Designing a minibinder for a bacterial protein-tyrosine-phosphatase

Target sequence: MNILIVCTANINRSYMAERILKGHLKKGGEKHIHVSSAALLDMKGADADPVAAGLLMENGYDGSGHRSSFLTDRQIDQADLILVMENSQKRLVLDRFPKADGRVRLLKSYSENYSDADPDIQDPYRMSIYHYRVCFSEIYLSVQGLLESLSKRGQR

Starting binder sequence: NLKKQKKSLKPLSKNQLERFFEKKKDKKKAIDLFKMIFGDDDDIVKELEKIEEISSEKEFLEKLLKFREKVIDKFYKKKENQ

This is the structural model for those sequences.
């Protein structure tokens, strides 16, 4: 199963989500689930946001070695599940890649705290450390809900 | 810009903690989420240990949210002085 996590620049939200999810899948011994992340904008292989990398490491995740990856047709073709941070990004992915229809979901929709009135994970870029921490916590909770969903699927 | 950031943060992180605890009813997980948002400095951890011992779920949540406000005020005051 191939999971592709997408945000605007792939230096913050999708990077954090990828690393949190990979960390838990590795601990659980899930060898059949593969995770990657990509950007809607070509960041030309930019490094991770150092604040996001710091939060990953503070919470016991591997923050090293990340480069932003521009979203391609091949990545869309290979993904069984495509996760986005915002409704606007869902629309943008579907506009650019209509073949992704039925495979694109909001990452936050997996959170037990999810509400249709507050569906997006906001971009913390160039905001305060508290904005980054709130963003990190929203992603963490969403990934926990996703892991529960994947565990039930694998048992059944 | 800092004032705007401080104002926009107060309702968001409160809703996160409140909704999480109301759904999970798990004090330890709510405290883990608090530390994820605000960090785990010794002073924070010590106060959270006291709050975790509160048996009433209503009192636990009230004390947790009140402590959140103190941490936010302390952090923003430190930023303003720098």
């Amino acid at each position: 199963m191939n999971i592709l996590i997408v945000c605007t620049a792939n230096i913050n939200r999708s990077y954090m989500a990828e690393r949190i999810l990979k960390g838990h899948l590795k601990k659980g011994g899930e060898k059949h689930i593969h995770v990657s992340s990509a950007a809607l904008l070509d960041m030309k292989g930019a490094d991770a946001d150092p604040v996001a990398a710091g939060l990953l490491m503070e919470n016991g995740y591997d923050g090293s070695g990340h480069r932003s990856s521009f979203l391609t047709d091949r990545q869309i073709d290979q993904a069984d599940l495509i996760l986005v941070m915002e409704n606007s990004q869902k629309r943008l992915v579907l506009d650019r890649f209509p073949k992704a229809d039925g495979r694109v979901r909001l990452l936050k929709s997996y959170s037990e705290n999810y509400s249709d009135a507050d569906p997006d994970i906001q971009d913390p870029y160039r905001m305060s450390i508290y904005h980054y921490r709130v963003c990190f916590s929203e992603i963490y909770l969403s990934v926990q809900g996703l892991l529960e969903s994947l565990s039930k699927r694998g048992q059944r | 810009n800092l004032k705007k950031q401080k104002k926009s943060l107060k309702p968001l992180s409160k809703n996160q903690l409140e909704r999480f605890f109301e759904k999970k009813k798990d004090k330890k997980k709510a405290i883990d989420l608090f530390k994820m948002i605000f960090g785990d400095d010794d002073d924070i951890v010590k106060e959270l240990e006291k709050i975790e011992e509160i048996s009433s779920e209503k009192e636990f949540l009230e004390k947790l949210l009140k402590f959140r406000e103190k941490v936010i005020d302390k952090f923003y005051k430190k930023k303003e002085n720098q």

Nothing here is measured: every structure and every effect on binding is a computed prediction.

The first design makes three substitutions in the binder, Leu33→Thr, Met36→Leu and Val71→His, and its predicted hold on the target is weaker. In helix 2, Leu33 rests against target Leu141, which the smaller, polar threonine hardly reaches. Leu36 keeps methionine's contacts, and position 71 in helix 4 has no lasting contact either way. The pose also shifts. Lost hydrophobic packing is a plausible cause, though the three effects cannot be separated. The starting sequence remains the baseline.

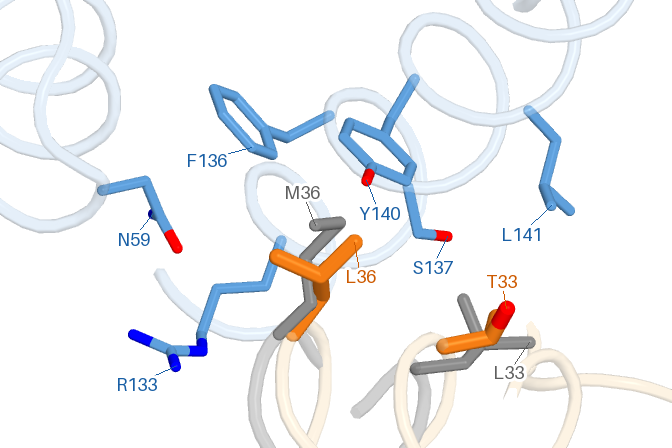
Met36→Leu and Leu33→Thr near target Arg133, Phe136, Ser137, Tyr140 and Leu141, with old side chains gray, new ones orange and target residues blue. These views use one predicted model apiece and draw its polar contacts as dashes; the discussion ignores those that don't recur across predictions.

Leu33→Met alone leaves the predicted hold much looser than the baseline's. Leucine's contact with target Leu141 gives way to a binder that cannot be placed reliably. Methionine is also hydrophobic, so leucine's branched shape may matter here.

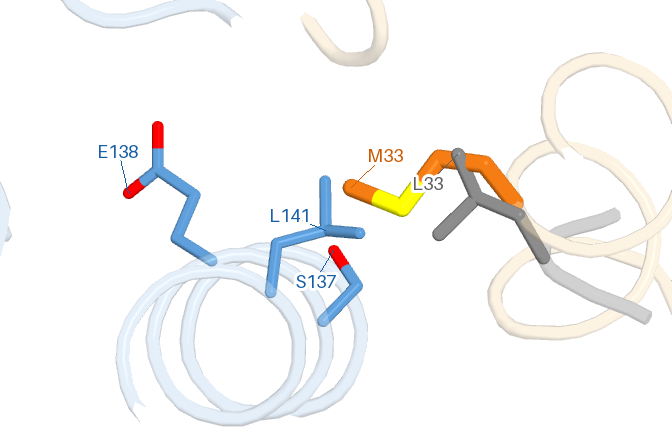
Leu33→Met beside target Ser137, Glu138 and Leu141.

Phe38→Ile, in helix 2, is expected to make the binder less potent. Phenylalanine only grazes target Tyr130 and Arg133, whereas isoleucine packs against Tyr130, but binder Gln5 loses its contact with target His131. A closer local contact need not improve the whole interface.

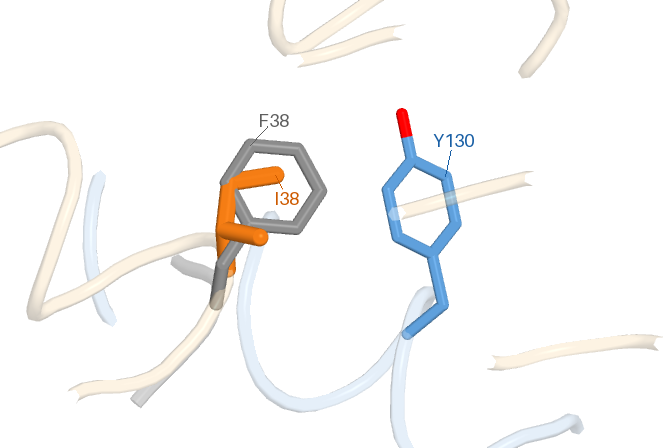
Phe38→Ile beside target Tyr130.

Against the baseline, Lys4→Glu wins on predicted affinity by a wide margin. Neither side chain at this helix 1 position stays in contact with the target. Elsewhere, binder Arg19 gains a salt bridge to target Asp118, and binder Asp40 no longer sits near the like-charged target Glu58. The effect seems indirect, perhaps because glutamate suits the start of a helix or trims the binder's positive charge. This design becomes the baseline.

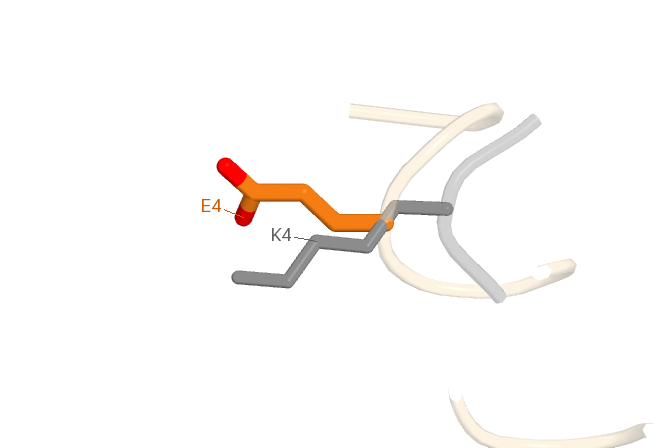
Lys4→Glu, with no target residue close enough to draw.

With Leu12→Tyr, Phe38→His and Tyr76→Phe, the modelled hold is much weaker. In helix 1, Tyr12 turns a marginal contact into packing against target Gln122, Val134 and Glu138, with a hydrogen bond to Glu138. However, His38 largely lets go of target Tyr130, and Phe76 in helix 4 lacks the hydroxyl that bonded to target Ser128. No single substitution can be blamed.

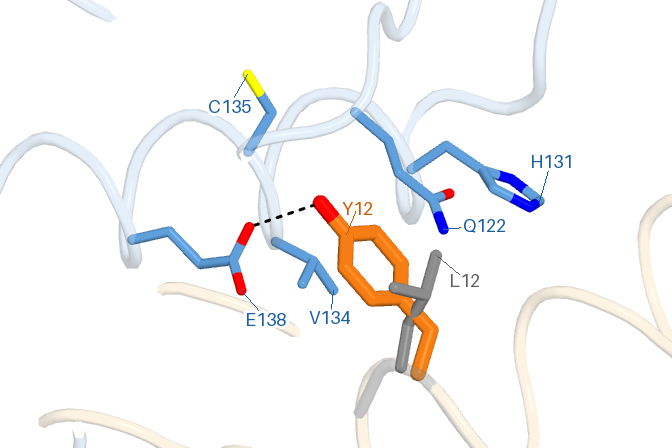
Leu12→Tyr among target Gln122, His131, Val134 and Glu138.

Phe75→Tyr, in helix 4, leaves the computed hold far looser. Phenylalanine lies against target Ser128, Ile129 and Tyr130, while tyrosine keeps only Tyr130. Binder Gln5 and Ser8 also lose their hydrogen bonds to target His131. In this setting, the added hydroxyl appears to disturb how the binder sits.

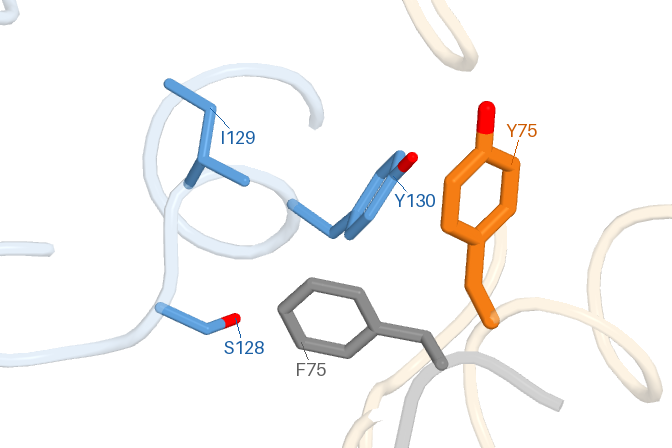
Phe75→Tyr beside target Ser128, Ile129 and Tyr130.

Tyr76→His is predicted to render the binder far less potent. Tyrosine hydrogen-bonds to target Ser128, but histidine makes no lasting contact, and the salt bridge from binder Arg19 to target Asp118 disappears. The smaller, more polar ring may be unable to fill this site.

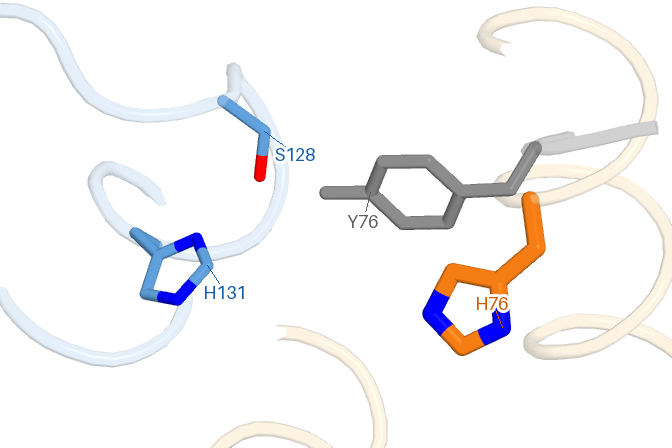
Tyr76→His near target Ser128 and His131.

The design with Ser8→Leu, Leu9→Ser and Phe75→Ile loses heavily on predicted affinity. In helix 1, Leu8 packs against target Tyr130 and bonds to His131 through backbone, but Ser9 gives up leucine's packing on both. Ile75 keeps only Tyr130 of phenylalanine's partners, and the pose moves. Together they probably leave this part of the target poorly covered.

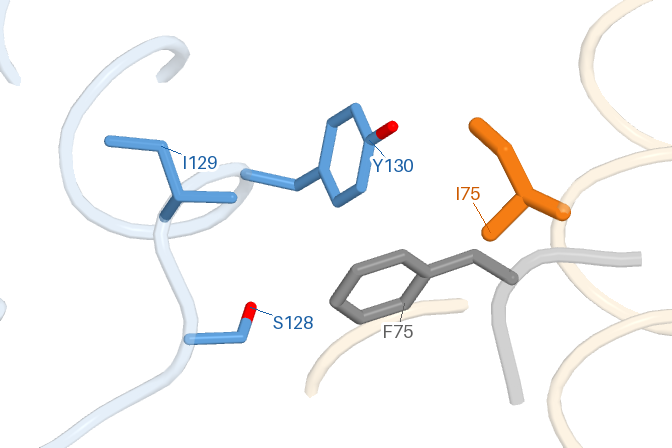
Phe75→Ile beside target Ser128, Ile129 and Tyr130.

With Arg19→Asn, Glu62→Lys and Tyr76→Phe, the predicted hold is stronger. In helix 1, Asn19 gives up arginine's salt bridge to target Asp118, but also ends its proximity to the positive target Lys108. Position 62 in helix 4 stays off the interface, and Phe76 packs against target Ser128 instead of bonding to it. Relief of repulsion may contribute, although no substitution is isolated. Evidently the salt bridge and the hydroxyl are dispensable here. All three substitutions enter the baseline.

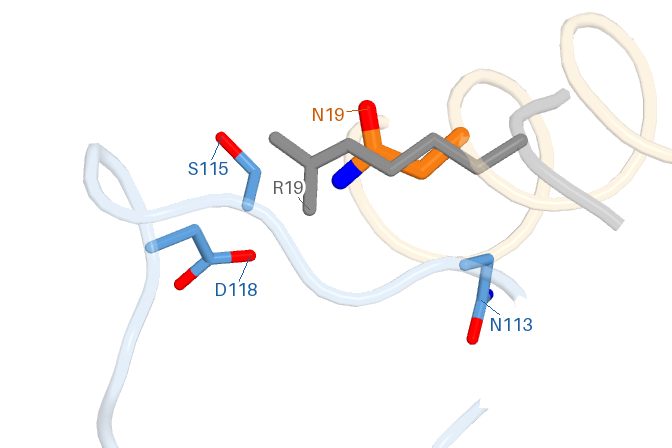
Arg19→Asn near target Asn113, Ser115 and Asp118.

Phe20→Thr, in helix 1, leaves the modelled hold much looser. The phenyl ring packs against target Leu141, which threonine only brushes. Covering that leucine seems to take a large hydrophobic side chain.

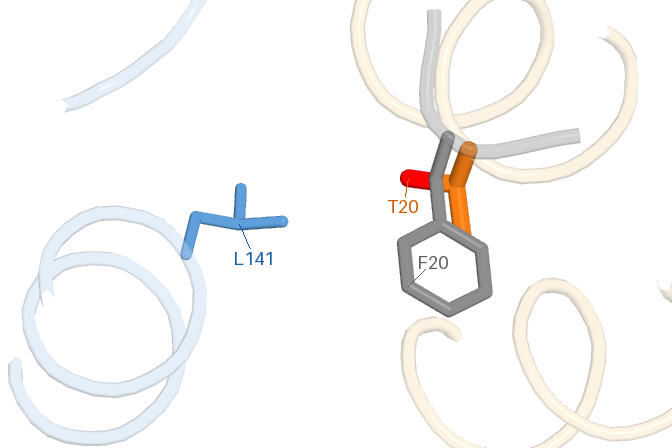
Phe20→Thr beside target Leu141, with the old binder laid onto the new pose.

Leu33→Lys is expected to make the binder far less potent. No dependable binding arrangement emerges once leucine's contact with target Leu141 is gone. A charge is probably unwelcome beside this nonpolar residue, and like threonine and methionine, lysine lacks leucine's shape.

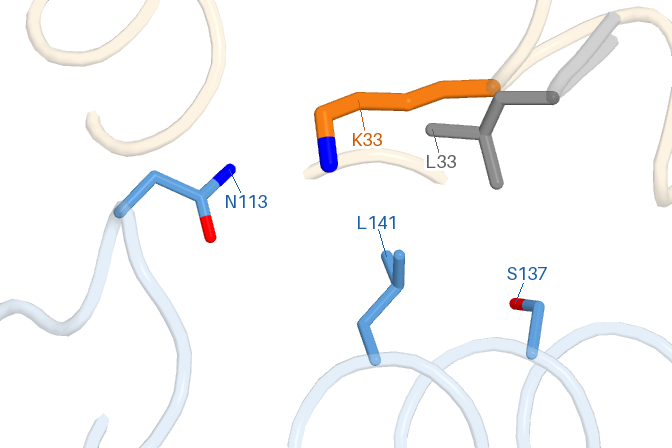
Leu33→Lys near target Asn113, Ser137 and Leu141.

The design combining Phe20→Val, Lys24→Glu and Phe75→Tyr loses badly on computed affinity. Its placement is too uncertain for new contacts to be read. Valine shrinks the side chain that covers target Leu141, and glutamate puts a like charge where Lys24, in helix 1, forms a salt bridge with target Glu112. Either could hurt, as could the change beside target Ile129 and Tyr130.

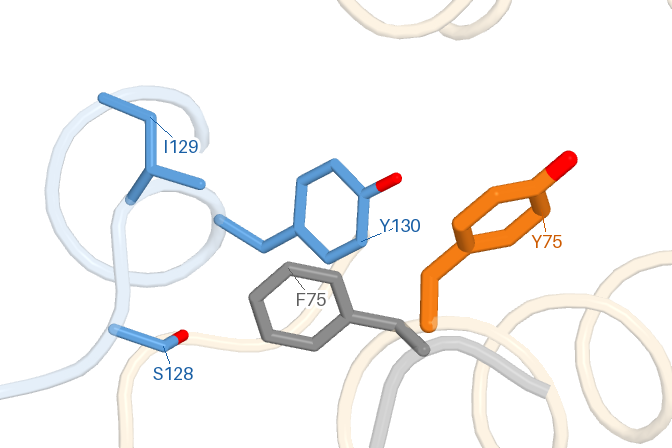
Phe75→Tyr near target Ser128, Ile129 and Tyr130, with the variant laid onto the baseline's pose.

With Gln16→Leu, Phe75→Tyr and Glu80→Ala, the predicted hold is stronger. In helix 1, Leu16 trades a hydrogen bond to target Ser137 for packing against Val134 and Glu138, which may bury more nonpolar surface. Position 80 in helix 4 has no steady contact. Tyr75 this time retains both target Ile129 and Tyr130, and binder Gln5 gains a hydrogen bond to the backbone of target Ser128. Since Phe75→Tyr alone did harm earlier, either its effect depends on context or its companions outweigh it. All three are carried into the baseline.

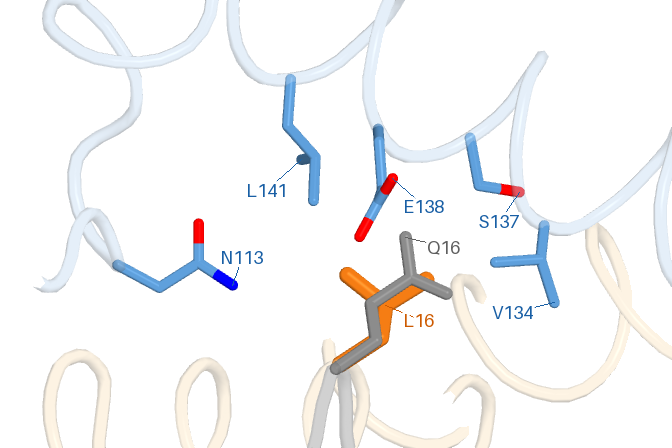
Gln16→Leu near target Val134, Ser137, Glu138 and Leu141.

Leu16→Ile leaves the modelled hold about as it was. Packing moves from target Val134 and Glu138 to Ser137, Glu138 and Leu141, suggesting that either branched hydrophobic side chain fits. The baseline keeps leucine.

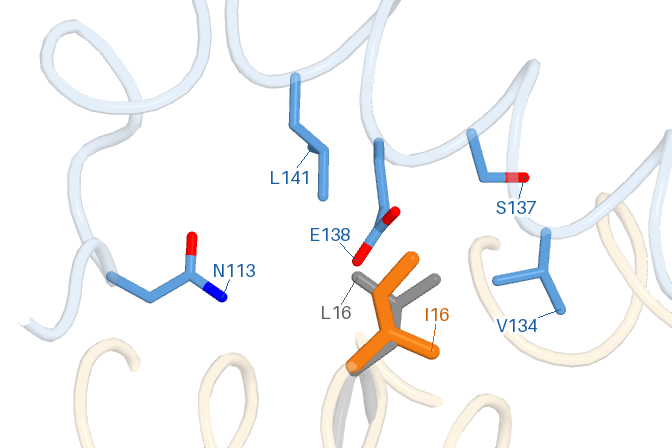
Leu16→Ile near target Val134, Ser137, Glu138 and Leu141.

Together, Gln5→Glu, Phe38→Ser and Tyr75→Gly are predicted to render the binder much less potent. In helix 1, Glu5 keeps the backbone hydrogen bond to target His131 but loses glutamine's contacts with Met127 and Ser128. Ser38 and Gly75 scarcely reach target Tyr130, so two rings that covered it are gone at once. Glycine may also destabilize helix 4.

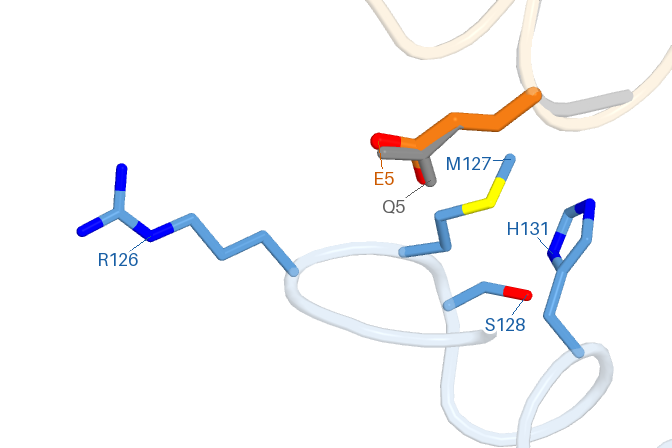
Gln5→Glu near target Arg126, Met127, Ser128 and His131.

Against the baseline, Ser13→Trp loses by a wide margin on predicted affinity. This helix 1 serine just grazes target Val134, and tryptophan finds no steady partner. Binder Gln5 and Phe76 both lose contact with target Ser128. The bulky ring may unsettle the binder, but its own contacts do not explain the result.

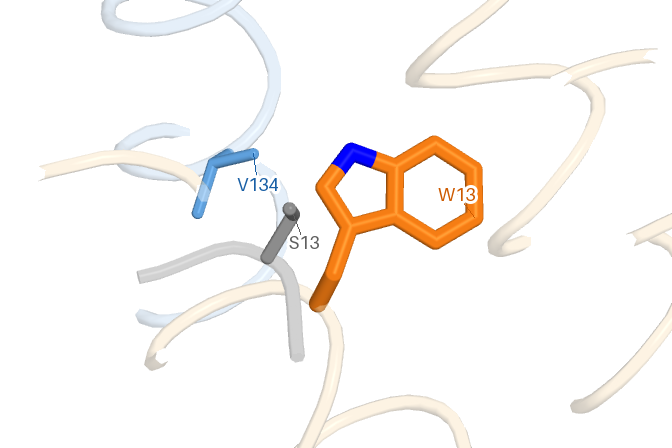
Ser13→Trp near target Val134.

With Leu16→Ile, Met36→Lys and Ile37→Arg, the computed hold is far weaker, and the binder has no trustworthy placement. Isoleucine at 16 is tolerated alone, so suspicion falls on the helix 2 pair. In the baseline, both make backbone hydrogen bonds to target Arg133, and Met36 packs against target Phe136, Ser137 and Tyr140. Two positive charges would plausibly repel that arginine and spoil the packing.

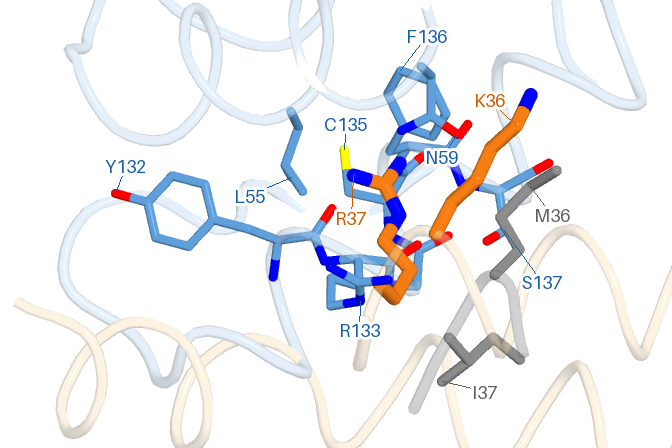
Met36→Lys and Ile37→Arg near target Arg133, Phe136 and Ser137, with the variant laid onto the baseline's pose.

The combination of Leu9→Ala, Leu16→Phe and Tyr75→Met leaves the predicted hold much looser. Ala9 and Met75 still touch target Tyr130 but lose His131 and Ile129, respectively. Phe16 leaves target Val134 and spreads across Asn113, Ser137, Glu138 and Leu141, while binder Gln5 loses its hydrogen bonds to target Ser128 and His131. The broader contact at 16 apparently does not offset these losses.

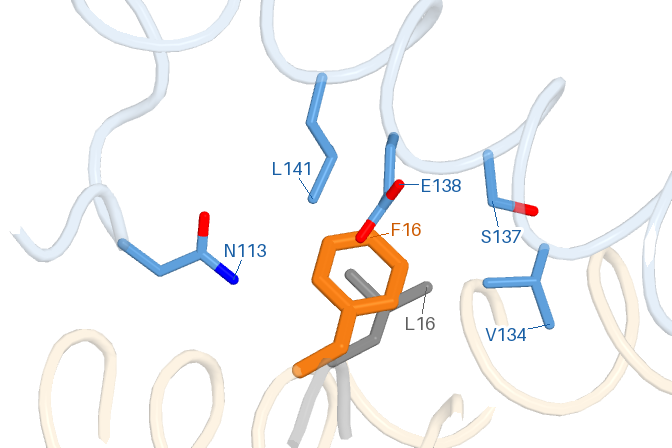
Leu16→Phe near target Asn113, Val134, Ser137, Glu138 and Leu141.

The best design overall therefore carries Lys4→Glu, Gln16→Leu, Arg19→Asn, Glu62→Lys, Phe75→Tyr, Tyr76→Phe and Glu80→Ala. It is predicted to bind far better than the starting binder, with a confidently modelled interface.

Final binder sequence: NLKEQKKSLKPLSKNLLENFFEKKKDKKKAIDLFKMIFGDDDDIVKELEKIEEISSEKEFLKKLLKFREKVIDKYFKKKANQ

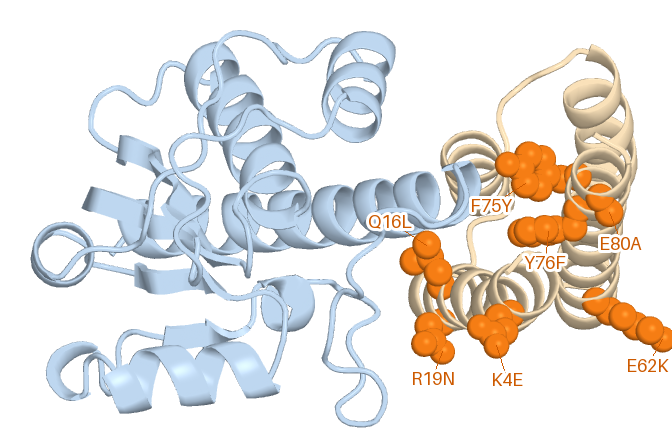
The final complex, with the target pale blue, the binder pale orange and side chains that differ from the start as orange spheres.

The predictions favor hydrophobic cover along the target's helix. Target Leu141 is best served by a large ring at binder position 20 and leucine at 33. Binder Met36 lies against target Phe136, Ser137 and Tyr140, and leucine or isoleucine suits binder position 16. Around target Ser128 to His131, they favor leucine at binder position 9 and phenylalanine or tyrosine at 75 and 76, with phenylalanine at 38.

The favored polar contacts run from binder Gln5 and Ser8 to target Ser128 and His131, from binder Lys24 to target Glu112, and from binder residues 35 to 37, through backbone hydrogen bonds, to target Arg133. Glutamate at binder position 4 helps without a steady contact. The predictions argue against shrinking the hydrophobic anchors, placing tryptophan at 13 or histidine at 76, and putting positive charge at 33 or, less certainly, at 36 and 37.